Interviewer: What surface does this nanobody cover on its target, a HEAT repeat domain-containing protein from Bacillales? Here are the sequences, each numbered sequentially, without antibody numbering.

Target: MALYGEEFDLIQDTLVKFSNSEDENIRGIAILCYGDLARIYGNIDKNLVLPIVSKGLKDKSSFVKGHSNSALDDIKFFVK

Starting nanobody: QVQLVESGGGLVQAGGSLRLSCAASGLDFDFYNIGWFRQAPGKEREFVAAILVDGDTDYADSVKGRFTISRDNSKNTQYLQMNSLKPEDTAVYYCAAAEISKDFVEEEIDYWGQGTQVTVSS

Predicted complex (target, then binder):
């Protein structure tokens, strides 16, 4: 019954740090990874993640914006 | 399909309070910045308050300190507590929702409620 155990929470928390990186590649890939987690696990901590995705959708980097759109699409599709 | 339904409007004396509610169906507020606009007779619709997906709130200067917006995503509902009402608050109040990819400005609103009348008498 612990589908989203300690490791899942740790991964999500760790990606917060990377999503704030000054390096747009690291920032963008971190946000894309939230989409991957949603696809793999069928869930995500929406309160943690959707604010990060929202910020990425308005990022100055088109790379980060693109990955944020992809992550949002995955979250909408896979998270129930 | 998507429906935003306001309630809680009515007639109240100056200095009084009202609480507006807006319940959504056909969409999930977790993915939306949400809030309220209002339109007085003969005036353009104006921003009142918003509550963003991260919980941050924003208010028009004219209502700061008197109005409080909140949301309960488990009920797919938002609320506007309006205290110390003034005759100038008289308007039709509209529930509004915009996807988190958009700014919360009138031209970017994805869904509007039908509006609820608030009338403040002196």
């Amino acid at each position: 019954m612990a589908l989203y155990g300690e490791e899942f929470d740790l991964i999500q928390d760790t990606l917060v740090k990377f999503s704030n990186s000054e390096d747009e590649n690291i920032r963008g890939i971190a946000i894309l990874c939230y989409g991957d987690l949603a696809r793999i696990y069928g869930n995500i901590d929406k309160n943690l993640v959707l604010p990060i995705v929202s910020k990425g959708l308005k990022d100055k980097s088109s790379f980060v914006k693109g990955h944020s759109n992809s992550a949002l699409d995955d979250i909408k599709f896979f998270v129930k | 399909q998507v429906q935003l339904v306001e309630s809680g409007g009515g007639l109240v004396q100056a200095g009084g309070s009202l609480r507006l509610s807006c319940a959504a169906s056909g969409l999930d507020f977790d993915f939306y910045n949400i809030g309220w606009f209002r339109q007085a007779p003969g005036k353009e619709r104006e921003f009142v308050a918003a509550i963003l997906v991260d919980g941050d709130t924003d208010y028009a200067d004219s209502v700061k300190g008197r109005f409080t917006i909140s949301r309960d995503n488990s009920k797919n509902t938002q609320y506007l507590q309006m205290n110390s009402l003034k005759p100038e608050d008289t308007a039709v109040y509209y529930c509004a929702a915009a996807e988190i990819s958009k700014d919360f400005v009138e031209e970017e609103i994805d869904y509007w409620g039908q509006g609820t009348q608030v009338t403040v008498s002196s």

Designer: It covers a helical face where the target's Leu50, Pro51, Leu57, Leu72 and Ile75 form a hydrophobic patch, bordered by Lys46, Lys58 and Lys76. Every structure and every verdict on binding here comes from prediction, not measurement.

Interviewer: Each trial mutates the incumbent, the best nanobody so far. What does phenylalanine 31 to leucine do?

Designer: The modelled interface deteriorates. In CDR1, Phe31 lies against the target's Leu50, Leu72, Ile75 and Lys76, while the mutant has no reliable placement. Leucine is probably too small to span that patch.

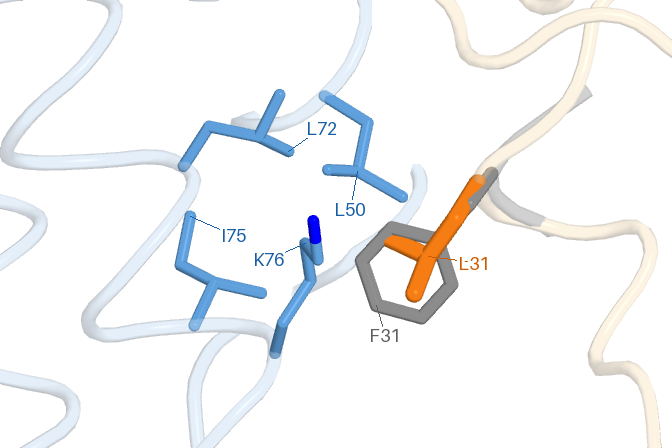
Phenylalanine 31 to leucine near target Leu50, Leu72, Ile75 and Lys76, with the old side chain gray, the new orange and the target blue. Only one of the repeated predictions is pictured each time, with dashes for its possible hydrogen bonds; only those that persist from model to model count as bonds in the text.

Interviewer: And aspartate 30 to asparagine, phenylalanine 31 to aspartate and aspartate 103 to valine together?

Designer: The predicted effect is strongly negative, and the docking becomes uncertain. Asp30 had a salt bridge to target Lys46, while Asp103 in CDR3 only grazed Lys58. Putting a charge in place of Phe31's ring looks costly, but the mutations aren't separated.

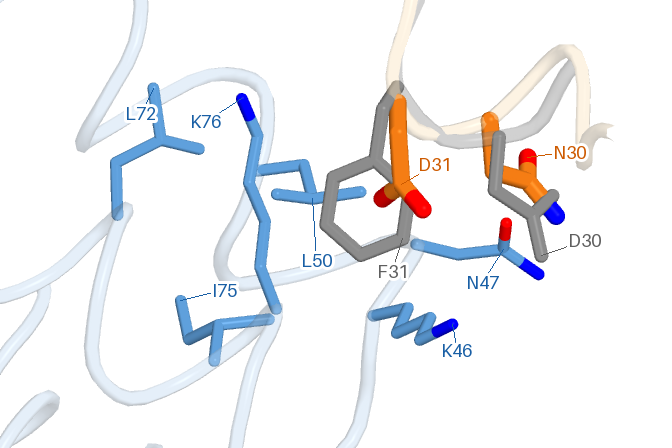
Phenylalanine 31 to aspartate and aspartate 30 to asparagine, near target Lys46, Leu50 and Leu72.

Interviewer: What about aspartate 54 to tyrosine?

Designer: The modelled interface deteriorates. Asp54 in CDR2 rests against target Pro51, and the mutant cannot be placed with confidence. A bulky, uncharged ring may suit this lysine-bordered spot poorly.

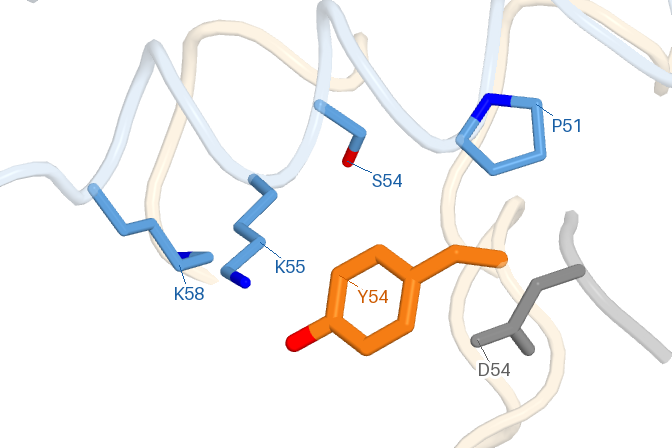
Aspartate 54 to tyrosine, near target Pro51, Ser54, Lys55 and Lys58.

Interviewer: Glutamate 99 to glutamine?

Designer: The prediction is essentially unchanged, so the incumbent stays. Glu99 in CDR3 forms a salt bridge with target Lys76, which neutral glutamine merely brushes. That bridge seems to contribute little.

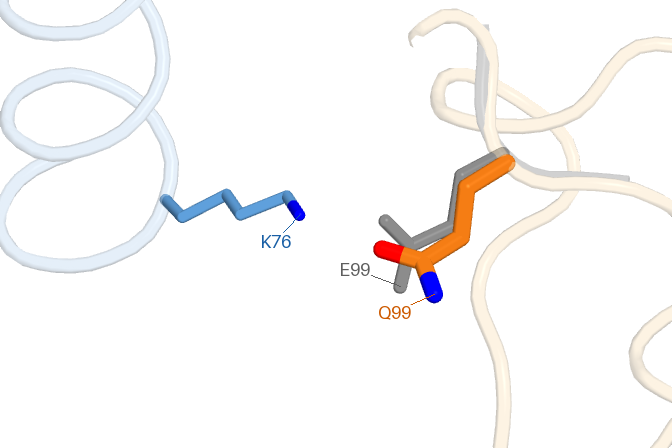
Glutamate 99 to glutamine, beside target Lys76.

Interviewer: How about aspartate 54 to tyrosine, isoleucine 100 to valine and aspartate 103 to tyrosine?

Designer: The modelled interface deteriorates sharply, leaving no dependable arrangement. Tyr54 was already unfavorable alone. Valine also shortens Ile100, which sits against target Ser54, Leu57 and Leu72, but its share is unknown, as is that of Tyr103.

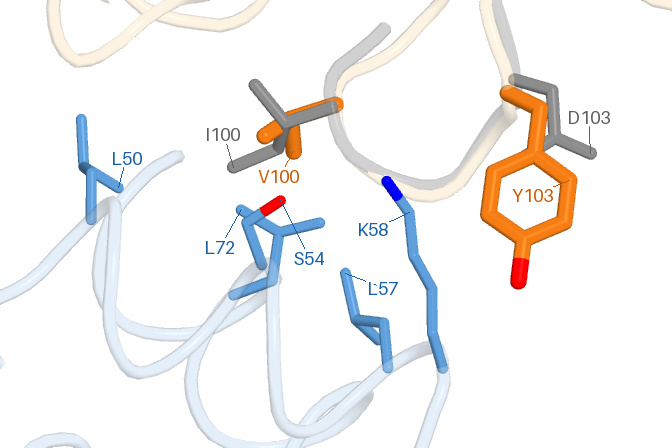
Isoleucine 100 to valine and aspartate 103 to tyrosine, near target Leu57, Lys58 and Leu72.

Interviewer: What happens with valine 53 to threonine?

Designer: The predicted effect is negative. The binder's Val53 touches target Leu50, and with threonine the docking is unresolved. The shapes are similar, so a hydroxyl beside a hydrophobic residue is a plausible cause.

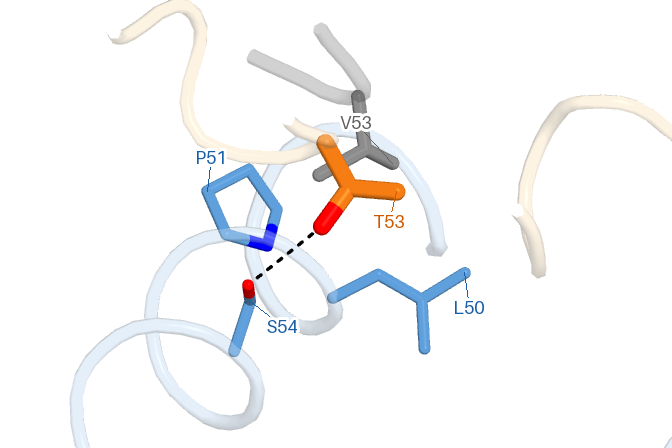
Valine 53 to threonine, near target Leu50, Pro51 and Ser54.

Interviewer: And aspartate 30 to tyrosine, leucine 52 to aspartate and glutamate 99 to aspartate?

Designer: The modelled interface improves, and this becomes the incumbent. Tyr30 gives up the salt bridge to target Lys46 but lies along Lys46, Asn47 and Leu50. In CDR2, Leu52 had no steady partner, whereas Asp52 pairs with target Lys58. Asp99 keeps the bridge to Lys76. The new charge pair may help, though no mutation can be credited alone.

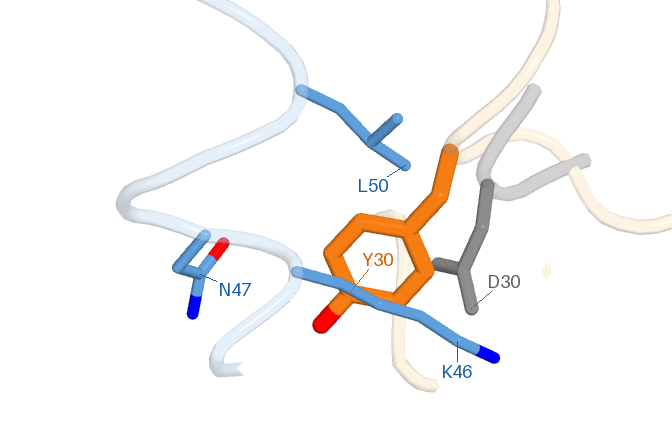
Aspartate 30 to tyrosine, near target Lys46, Asn47 and Leu50.

Interviewer: What does tyrosine 30 to leucine do from there?

Designer: Its predicted effect is positive, so leucine is carried forward. It keeps contact with target Lys46 and Asn47 but lets go of Leu50, as does the binder's Val53. Meanwhile Phe31 reaches Lys46, Asp54 meets target Ser54, and Asp56 gains a salt bridge to Lys58. The smaller side chain may let the loops settle differently.

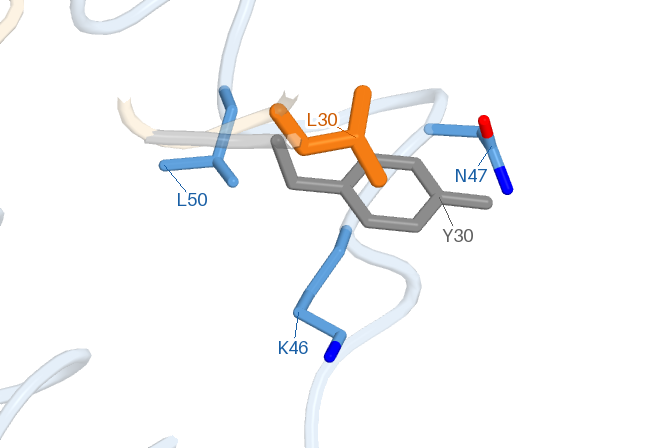
Tyrosine 30 to leucine, near target Lys46, Asn47 and Leu50.

Interviewer: Aspartate 56 to tryptophan, isoleucine 100 to valine and serine 101 to leucine?

Designer: The predicted effect is heavily negative, with no trustworthy pose. Tryptophan cannot keep Asp56's bridge to target Lys58, and valine offers Leu57 and Leu72 less surface. Leucine adds bulk where Ser101 only skimmed Leu57, Asn69 and Leu72. Any of these could contribute.

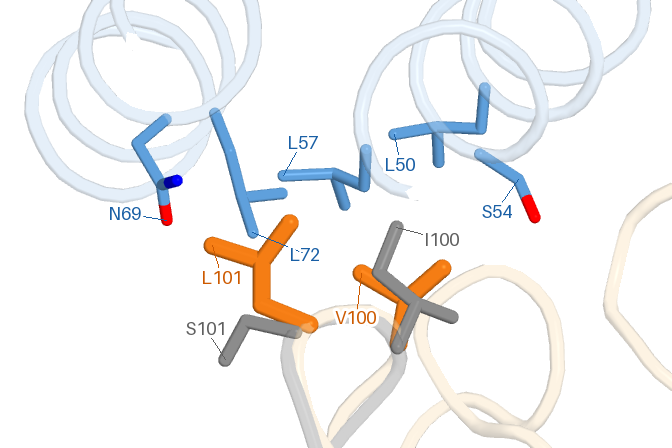
Isoleucine 100 to valine and serine 101 to leucine, overlaid on the earlier pose near target Leu57, Asn69 and Leu72.

Interviewer: What about aspartate 52 to glutamate?

Designer: The modelled interface holds level, and Asp52 stays. Glutamate keeps the salt bridge to target Lys58 and also lies against that lysine, while the binder's Asp54 loses its close fit with target Ser54. Either acid appears to serve.

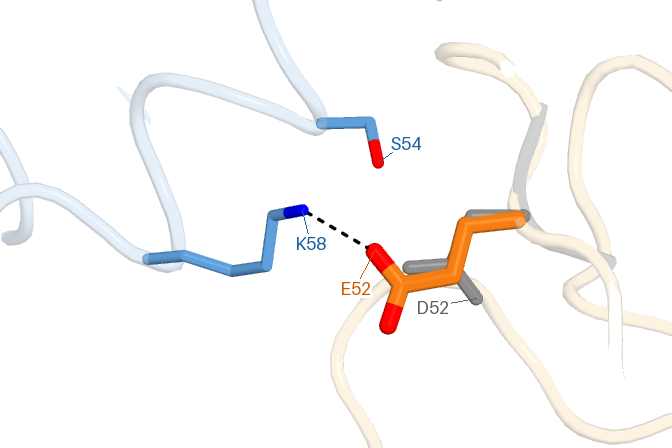
Aspartate 52 to glutamate, near target Ser54 and Lys58.

Interviewer: And isoleucine 34 to methionine?

Designer: The modelled interface improves, and Met34 joins the incumbent. Neither side chain at this CDR1 position steadily touches the target, so contacts don't explain the gain. An indirect effect on the loop is only a guess.

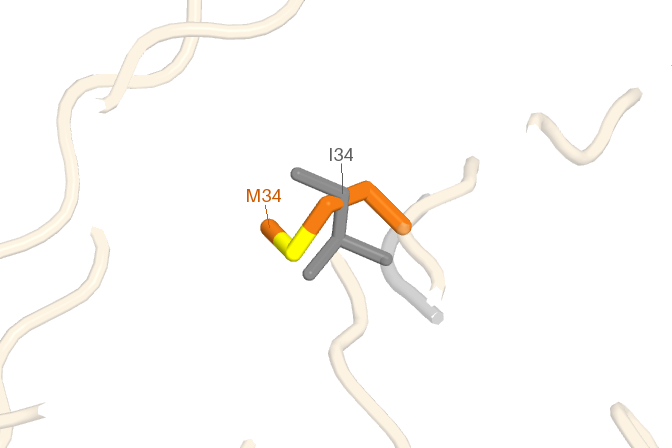
Isoleucine 34 to methionine, with no target residue close enough to draw.

Interviewer: How do aspartate 54 to glutamate, aspartate 99 to serine and isoleucine 100 to leucine fare?

Designer: Together their predicted effect is negative. Glu54 retains Asp54's hydrogen bond to target Ser54 and salt bridge to Lys58, but swaps packing against Lys55 for a hydrogen bond to its backbone. Ser99 hardly reaches Lys76, Leu100 exchanges target Leu57 for Ser54, and Asp56 loses its bridge to Lys58. These losses may add up.

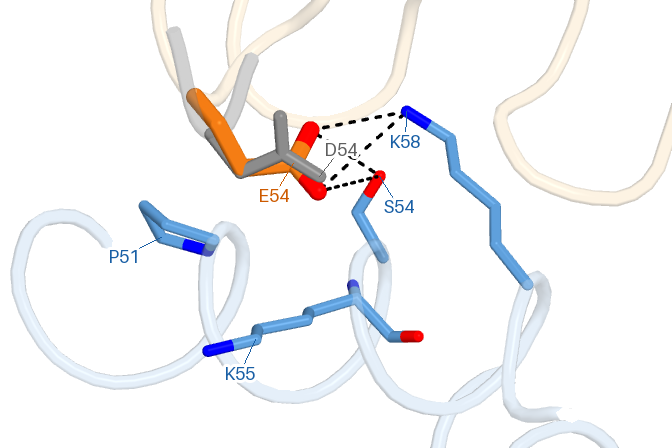
Aspartate 54 to glutamate, near target Pro51, Ser54, Lys55 and Lys58.

Interviewer: Aspartate 28 to tryptophan, aspartate 54 to phenylalanine and serine 101 to threonine?

Designer: The modelled interface deteriorates badly, and the binder's position is unclear. The rings replace acids that paired with target Lys46 and Lys58, and Phe54 cannot make Asp54's side-chain hydrogen bond. That echoes Tyr54, though Trp28 and the peripheral Thr101 may share the blame.

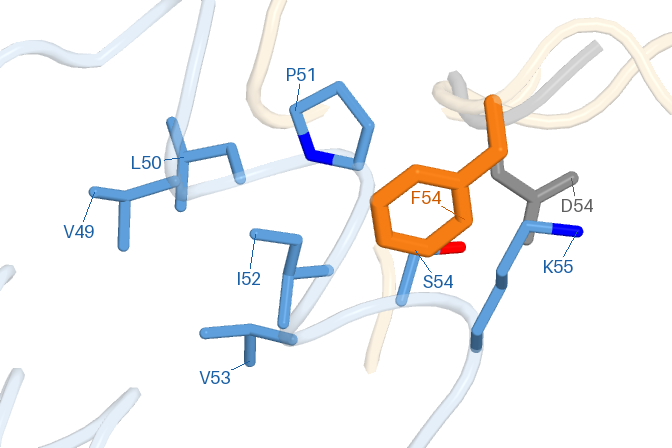
Aspartate 54 to phenylalanine, overlaid on the earlier pose near target Pro51, Ser54 and Lys55.

Interviewer: And leucine 30 to methionine, isoleucine 100 to arginine and serine 101 to leucine?

Designer: A large negative effect is predicted, without a credible docking. Arginine brings positive charge to where Ile100 met target Leu57 and Leu72, on a face already rich in lysine. That is a likely cause, but Met30 and Leu101 aren't isolated.

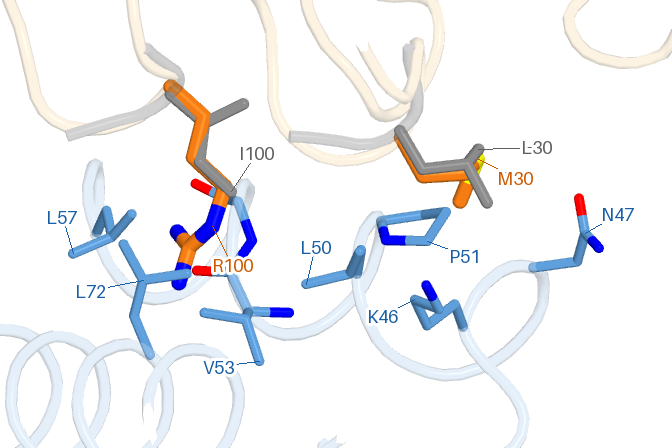
Isoleucine 100 to arginine and leucine 30 to methionine, overlaid on the earlier pose near target Lys46, Asn47, Leu57 and Leu72.

Interviewer: What does leucine 30 to phenylalanine do?

Designer: The modelled interface deteriorates. Phe30 keeps target Lys46 and Asn47 and adds Leu50, which the binder's Val53 also regains. Tyr30 showed the same pattern, so a ring here may impose a less favorable seating despite the extra contact.

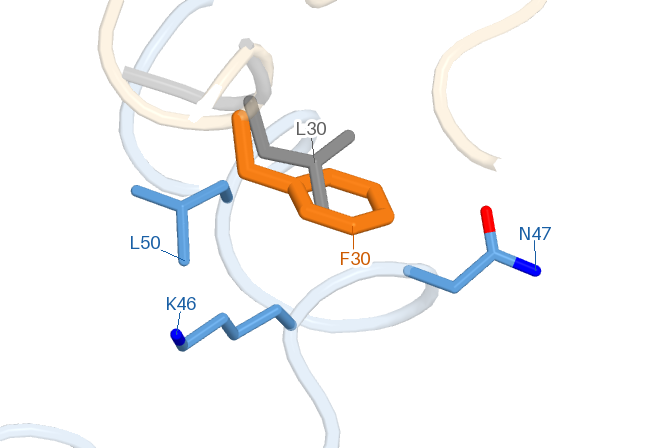
Leucine 30 to phenylalanine, near target Lys46, Asn47 and Leu50.

Interviewer: And phenylalanine 31 to tyrosine?

Designer: The predicted effect is neutral, and Phe31 stays. Both rings lie against target Lys46, Leu50, Leu72, Ile75 and Lys76, suggesting that the ring matters and the hydroxyl is simply tolerated.

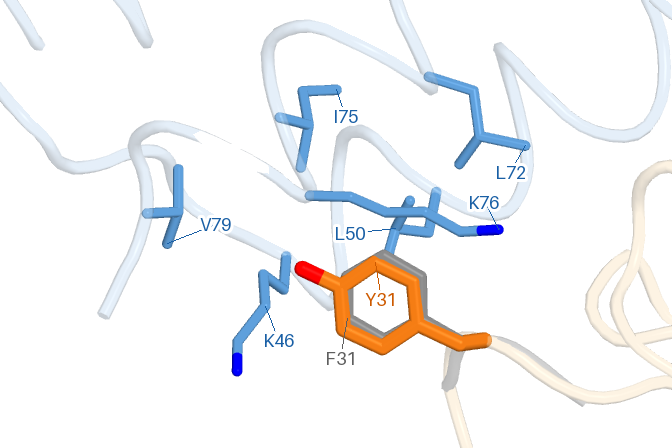
Phenylalanine 31 to tyrosine, near target Lys46, Leu50, Leu72, Ile75 and Lys76.

Interviewer: Which design comes out best overall?

Designer: The incumbent carrying Leu30, Met34, Asp52 and Asp99. Its modelled interface is confidently placed and greatly improved over the start.

Final nanobody: QVQLVESGGGLVQAGGSLRLSCAASGLDFLFYNMGWFRQAPGKEREFVAAIDVDGDTDYADSVKGRFTISRDNSKNTQYLQMNSLKPEDTAVYYCAAADISKDFVEEEIDYWGQGTQVTVSS

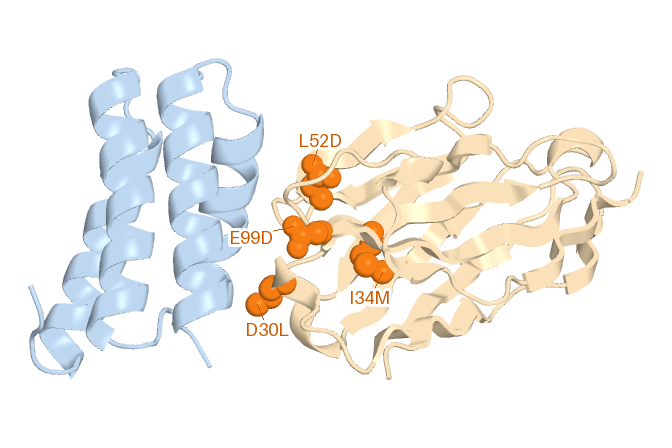
The final complex, with the target pale blue, the binder pale orange and side chains that differ from the start as orange spheres.

Interviewer: So what does this target want from a binder?

Designer: The predictions favor a hydrophobic center with an acidic rim. In the center, they favor an aromatic ring at binder position 31, over target Leu50, Leu72 and Ile75, and leucine rather than a ring at 30. Ile100 covers target Leu57 and Leu72; every design replacing it fares worse, though always with other mutations present.

At the rim, the binder's Asp52, Asp54 and Asp56 gather around target Lys58, with glutamate acceptable at 52. Asp28 pairs with target Lys46 and Asp99 with Lys76, although the charge at 99 seems dispensable. Away from the contacts, methionine is favored at 34.

The predictions argue against shrinking the ring at 31, putting threonine at 53 or placing a ring at 54, and more tentatively against charges in the hydrophobic center.